# Design review: a minibinder for an Ignavibacteria sorting domain protein

The target is a secretion system C-terminal sorting domain-containing protein from Ignavibacteria, possibly a single domain of it.

Target sequence: MTFPEDPLVDVKDDISSEYDYFLFQNYPNPFNPITTIKYSIKHSGFVSLKVFDILGREIASLVSDVQPEGNHSYIFDGQNLTSGVYFISLTVEGIVISSKMIVAK

Starting minibinder: MSEEDKKRKKFMMRMLKETLDALAEIYKAKGMSDEELKEFKKQFKEVSDLLKDENPDFDKIAEKVEEVIKKYEKKVN

This is the structural model for those sequences.
Amino acid sequence: MTFPEDPLVDVKDDISSEYDYFLFQNYPNPFNPITTIKYSIKHSGFVSLKVFDILGREIASLVSDVQPEGNHSYIFDGQNLTSGVYFISLTVEGIVISSKMIVAK
Amino acid sequence: MSEEDKKRKKFMMRMLKETLDALAEIYKAKGMSDEELKEFKKQFKEVSDLLKDENPDFDKIAEKVEEVIKKYEKKVN
């Protein structure tokens, strides 16, 4: 898995660097039907973790609240999803980080 | 086609290509024959190519893709 775009932002002072936040490759990947999504945040803040389908539609909102700094994990159940590639989006402090996951029934 | 539809088309084309590549590898590893794998890819591409129409029906194309996937998934499960 790779990030969908180059994560580097042209930030000269690096105070709001997206490197403070990570969205890790889900494991297992491919998965059927359970996978674990892990992310890391350096500063406490509101976290939005969402899953999108091939149309770009939001199909799940996994996390939507204030989270403390540190490492987090979420157990995702894809039992009702069709096999294919899906898009995970982590939003924290206005920074969006994305990854892809593969459902394989 | 609106600007939003153009973005959706690009996104869906990318996601479908990645889905085909991933599932073809998985089905081959599960023992799908080369002949059946070729037919799976052909049927999948026939549906995904509908995105090239002037006014693609994105929801309908997604439904047809799901049908192709379910058809061949049964053959390896």

Every structure and outcome here comes from computation, and none from measurement.

## Helix 1 and helix 3 against the target

The first candidate, F11E, is predicted to weaken binding greatly. The binder's F11, on helix 1, rests against target I54, L55, G56 and F87, whereas glutamate makes no lasting contact. Binder M15 also loses target Y86. This nonpolar patch probably offers a carboxylate nothing in return for shedding its water.

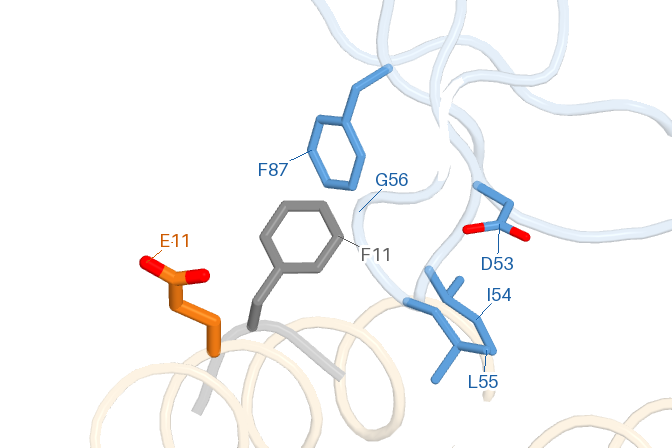
F11E beside target I54, L55 and F87, with the old side chain gray, the new one orange and target residues blue. Each close-up shows one of several predicted models, with close polar atoms joined by dashes; the text goes by what most predictions agree on, which may be fewer bonds.

On helix 3, E73M sharply weakens predicted binding. The glutamate lies against target K105 and hydrogen-bonds to its backbone and to target S83. With methionine, the binder cannot be placed reliably, suggesting that this site needs polar bonds.

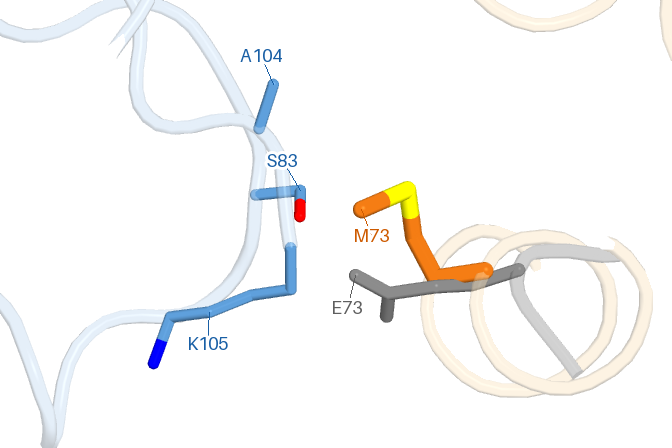
E73M, overlaid on the earlier pose, near target S83, A104 and K105.

M15D is also expected to weaken binding substantially. On helix 1, M15 covers target I54, V85, Y86 and F87. Aspartate gives up Y86 and forms a salt bridge with target K100, while binder F11 loses target I54, L55 and G56. The new ion pair apparently cannot make up for the disturbed hydrophobic packing.

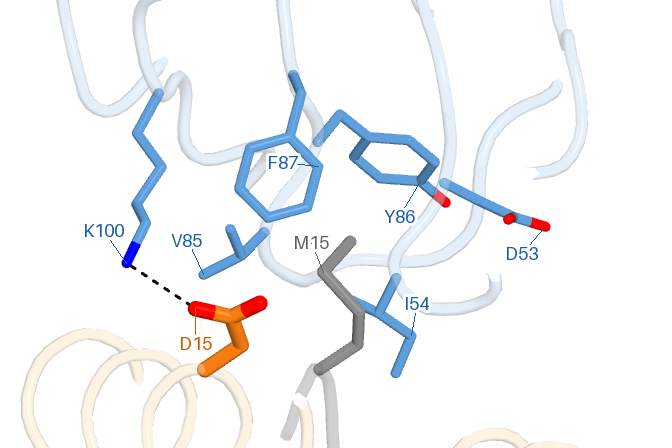
M15D among target I54, V85, Y86, F87 and K100.

R14Y is predicted to strengthen binding. The arginine on helix 1 only grazes target K100, but tyrosine lies against that lysine and hydrogen-bonds to it. Replacing a like charge with a ring that can cover the lysine's carbon chain plausibly explains the gain. This candidate becomes the current lead.

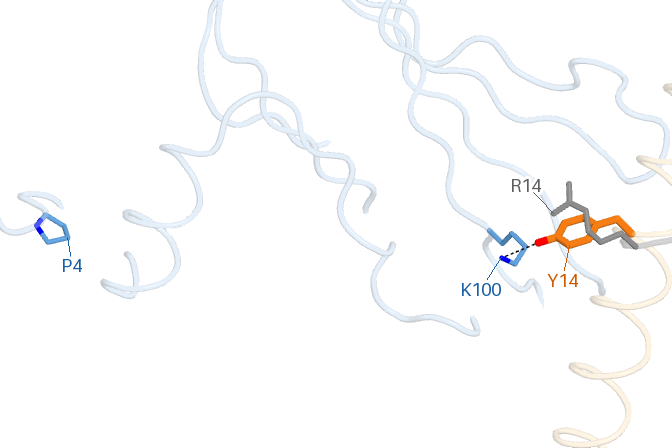
R14Y with target P4 and K100.

## Around the target's C-terminus and the T82–V85 stretch

K30R causes a large drop in predicted binding relative to the current lead. K30, on helix 1, hydrogen-bonds to the backbone of target K105, and the arginine version yields no trustworthy pose. Both side chains are positive hydrogen-bond donors, so the contacts leave this result unexplained.

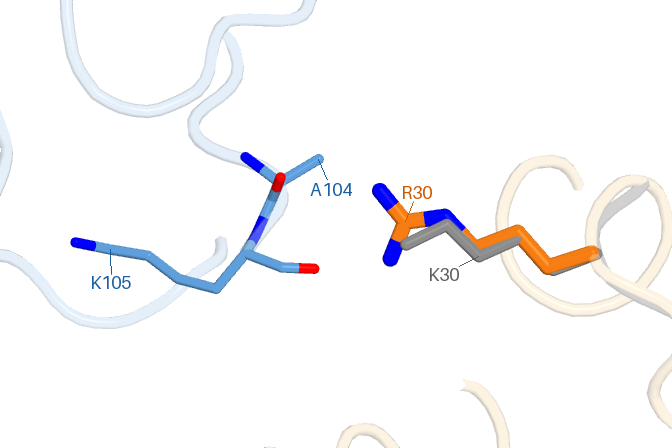
K30R, overlaid on the earlier pose, beside target A104 and K105.

Together, L23R and D59N are predicted to weaken binding severely. L23 on helix 1 sits against target S83, while D59 on helix 3 merely brushes target L55 and R57. The new complex is too uncertain to interpret. Arginine may crowd the leucine's site, but the effects of the two edits cannot be separated.

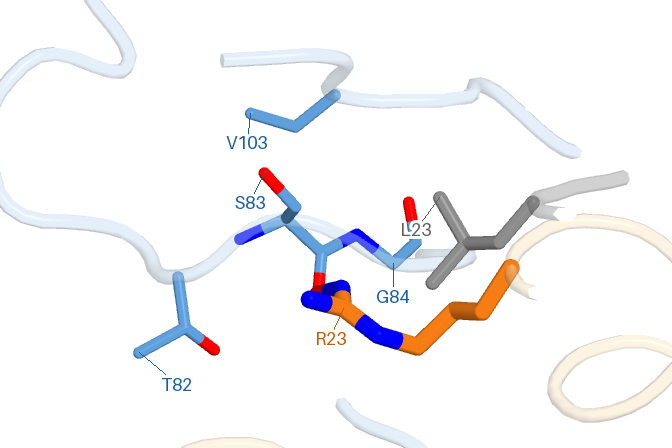
L23R near target T82, S83, G84 and V103.

With T19S, modelled binding becomes much weaker. T19, midway along helix 1, contacts target G84 and hydrogen-bonds to the backbone of target V85. Serine touches target I54 instead, the pose shifts, and binder F11 loses target I54 and L55. Since serine keeps the hydroxyl, threonine's branched shape may be what holds the helix in register.

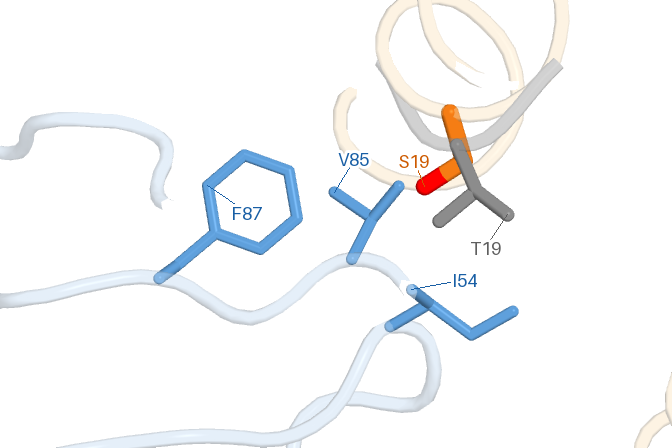
T19S near target I54, V85 and F87, with the old binder overlaid on the new pose.

K70E is predicted to weaken binding. Either side chain at this helix 3 position only skims target T82, and binder E73 even gains a hydrogen bond to the backbone of target K105. The contacts do not account for the loss, though placing another negative charge near binder E66 and E73 could contribute.

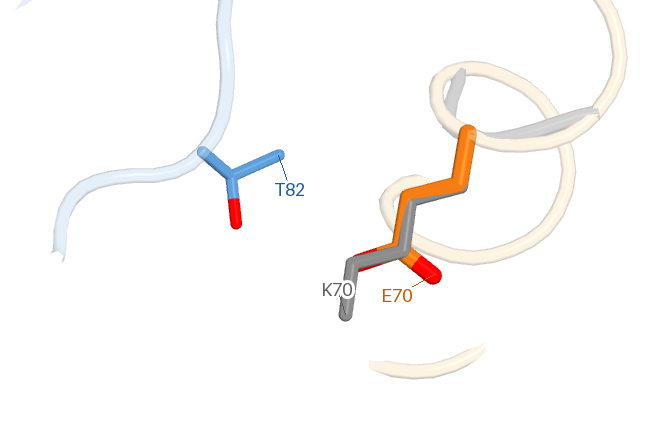
K70E beside target T82, with the old binder overlaid on the new pose.

E73I weakens computed binding by a wide margin. In the current lead, E73 hydrogen-bonds to target S83 and leans on target K105, while isoleucine gives no dependable placement. As with methionine, losing the carboxylate is the likely cause.

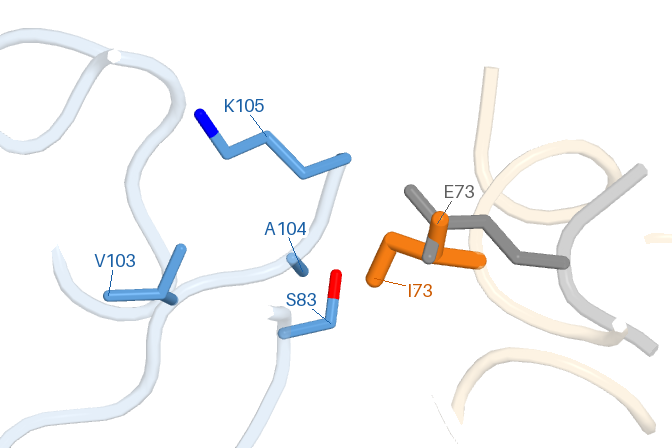
E73I, overlaid on the earlier pose, near target S83, V103, A104 and K105.

For I26V, the prediction is stronger binding. I26 on helix 1 touches target P30 and A104. Valine keeps only A104, and binder T19 gains packing against target V85. A smaller hydrophobic side chain may let the helix settle more comfortably. The current lead now carries R14Y and I26V.

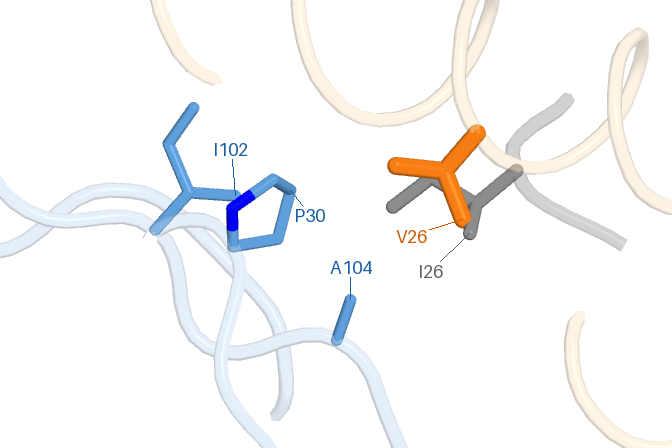
I26V with target P30, I102 and A104.

T19E is expected to weaken binding. Like threonine, glutamate contacts target G84 and V85 and hydrogen-bonds to the V85 backbone. The losses lie elsewhere: binder E18 leaves target V85, binder L23 leaves target S83, and binder E66 loses its hydrogen bond to target T82. Taken with T19S, this suggests that the site needs threonine's particular size and shape as well as a polar group.

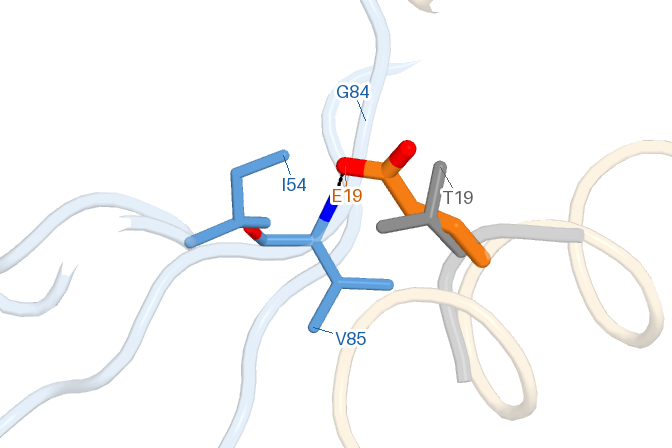
T19E beside target I54, G84 and V85.

The pair E18P and I69M is predicted to weaken binding considerably. E18 on helix 1 rests on target V85 and K100, and proline retains only K100. On helix 3, I69 contacts target S83, whereas methionine just grazes S83 and G84. Binder T19 also loses its bond to the target V85 backbone. Proline could distort the helix, but this candidate cannot assign the loss to either edit.

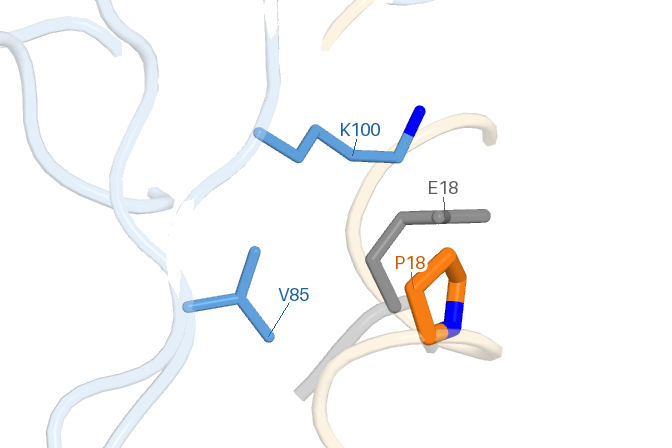
E18P next to target V85 and K100.

I69M alone also makes predicted binding far weaker, so the proline is not needed for a large loss. Methionine still meets target S83, but binder M12 loses target I54 and binder E66 loses its hydrogen bond to target T82. The branched isoleucine may brace the binder's helices better than a flexible chain does.

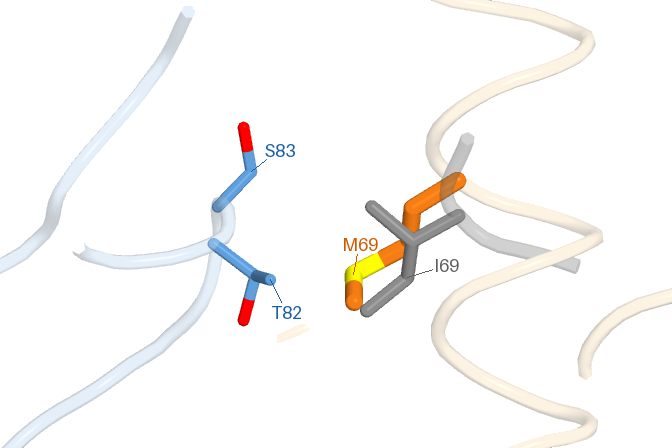
I69M beside target T82 and S83.

## The I54 loop and the ends of the interface

Combining F11W with K30R is predicted to strengthen binding. Tryptophan keeps the phenylalanine's contacts with target P4, I54, L55, G56 and F87, extends to P7 and F52, and hydrogen-bonds to the backbone of D53 and I54. A larger ring with an NH donor seems well suited to this greasy patch edged by backbone. Binder R30 bonds to the backbone of target A104 as well as K105, although binder M15, T19 and E66 each give up some contact.

K30R alone was strongly unfavorable in an earlier background, which makes tryptophan the likelier source of the gain, but F11W is never tested alone. Both edits join the current lead.

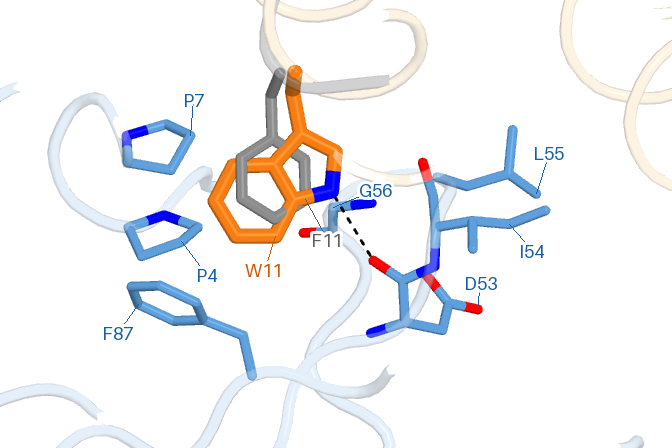
F11W among target P4, P7, D53, I54, L55, G56 and F87.

R8W is predicted to weaken binding markedly. Near the start of helix 1, R8 touches target F3, and tryptophan spreads further onto target M1, L55 and G56. Meanwhile binder W11 loses target F52, binder L16 loses target I54, and binder E73 stops packing against target K105. The added ring may compete with W11 for the same loop and unsettle the wider interface.

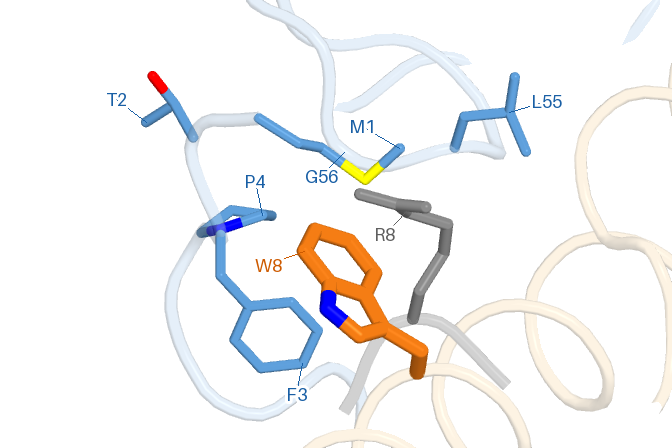
R8W near target M1, F3, L55 and G56.

Y14K with E73F leads to much weaker predicted binding. Binder Y14 lies on target P7, L8 and K100 and hydrogen-bonds to K100, while lysine holds no stable contact. Phenylalanine at binder position 73 touches target S83 and A104 but loses the S83 hydrogen bond and the K105 packing. The pose moves, pulling binder W11 off target F87 and binder M15 off target V85 and Y86. Each edit echoes an earlier unfavorable feature, a positive charge at 14 or a nonpolar group at 73, but their shares are unknown.

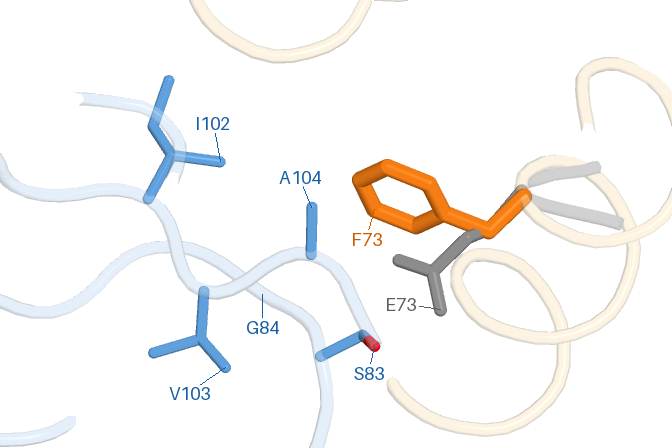
E73F near target S83, I102 and A104, with the old binder overlaid on the new pose.

## The resulting design

The best design carries F11W, R14Y, I26V and K30R. It is predicted to bind far more strongly than the starting minibinder, and its modelled interface is confident.

Final sequence: MSEEDKKRKKWMMYMLKETLDALAEVYKARGMSDEELKEFKKQFKEVSDLLKDENPDFDKIAEKVEEVIKKYEKKVN

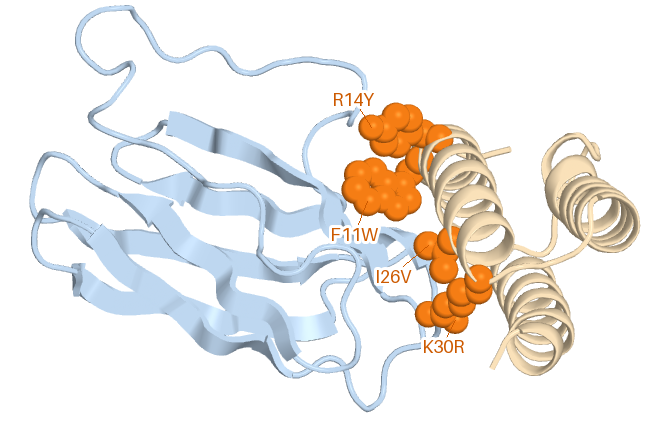
The final complex, with the target pale blue, the binder pale orange and the side chains that differ from the start as orange spheres.

## What this target wants

The predictions favor a binder whose first helix covers the target's I54–G56 loop and V85–F87 strand with nonpolar side chains. That means a large aromatic at binder position 11, with tryptophan adding backbone hydrogen bonds, and methionine at 15. Tyrosine at 14 suits target K100 better than arginine does.

Further along the binder, fit appears to matter more than bulk. The predictions prefer threonine at 19 against the target V85 backbone, valine at 26 against target A104, and isoleucine at 69 beside target S83. At the target's C-terminus they favor polar partners: glutamate at binder position 73 and a positive hydrogen-bond donor at 30, where arginine is supported only alongside W11 and V26.

They argue against acidic side chains at binder positions 11, 15, 19 and 70, nonpolar ones at 73, and tryptophan at 8. Extra local contacts are a poor guide when they come at the expense of the packing around binder position 11.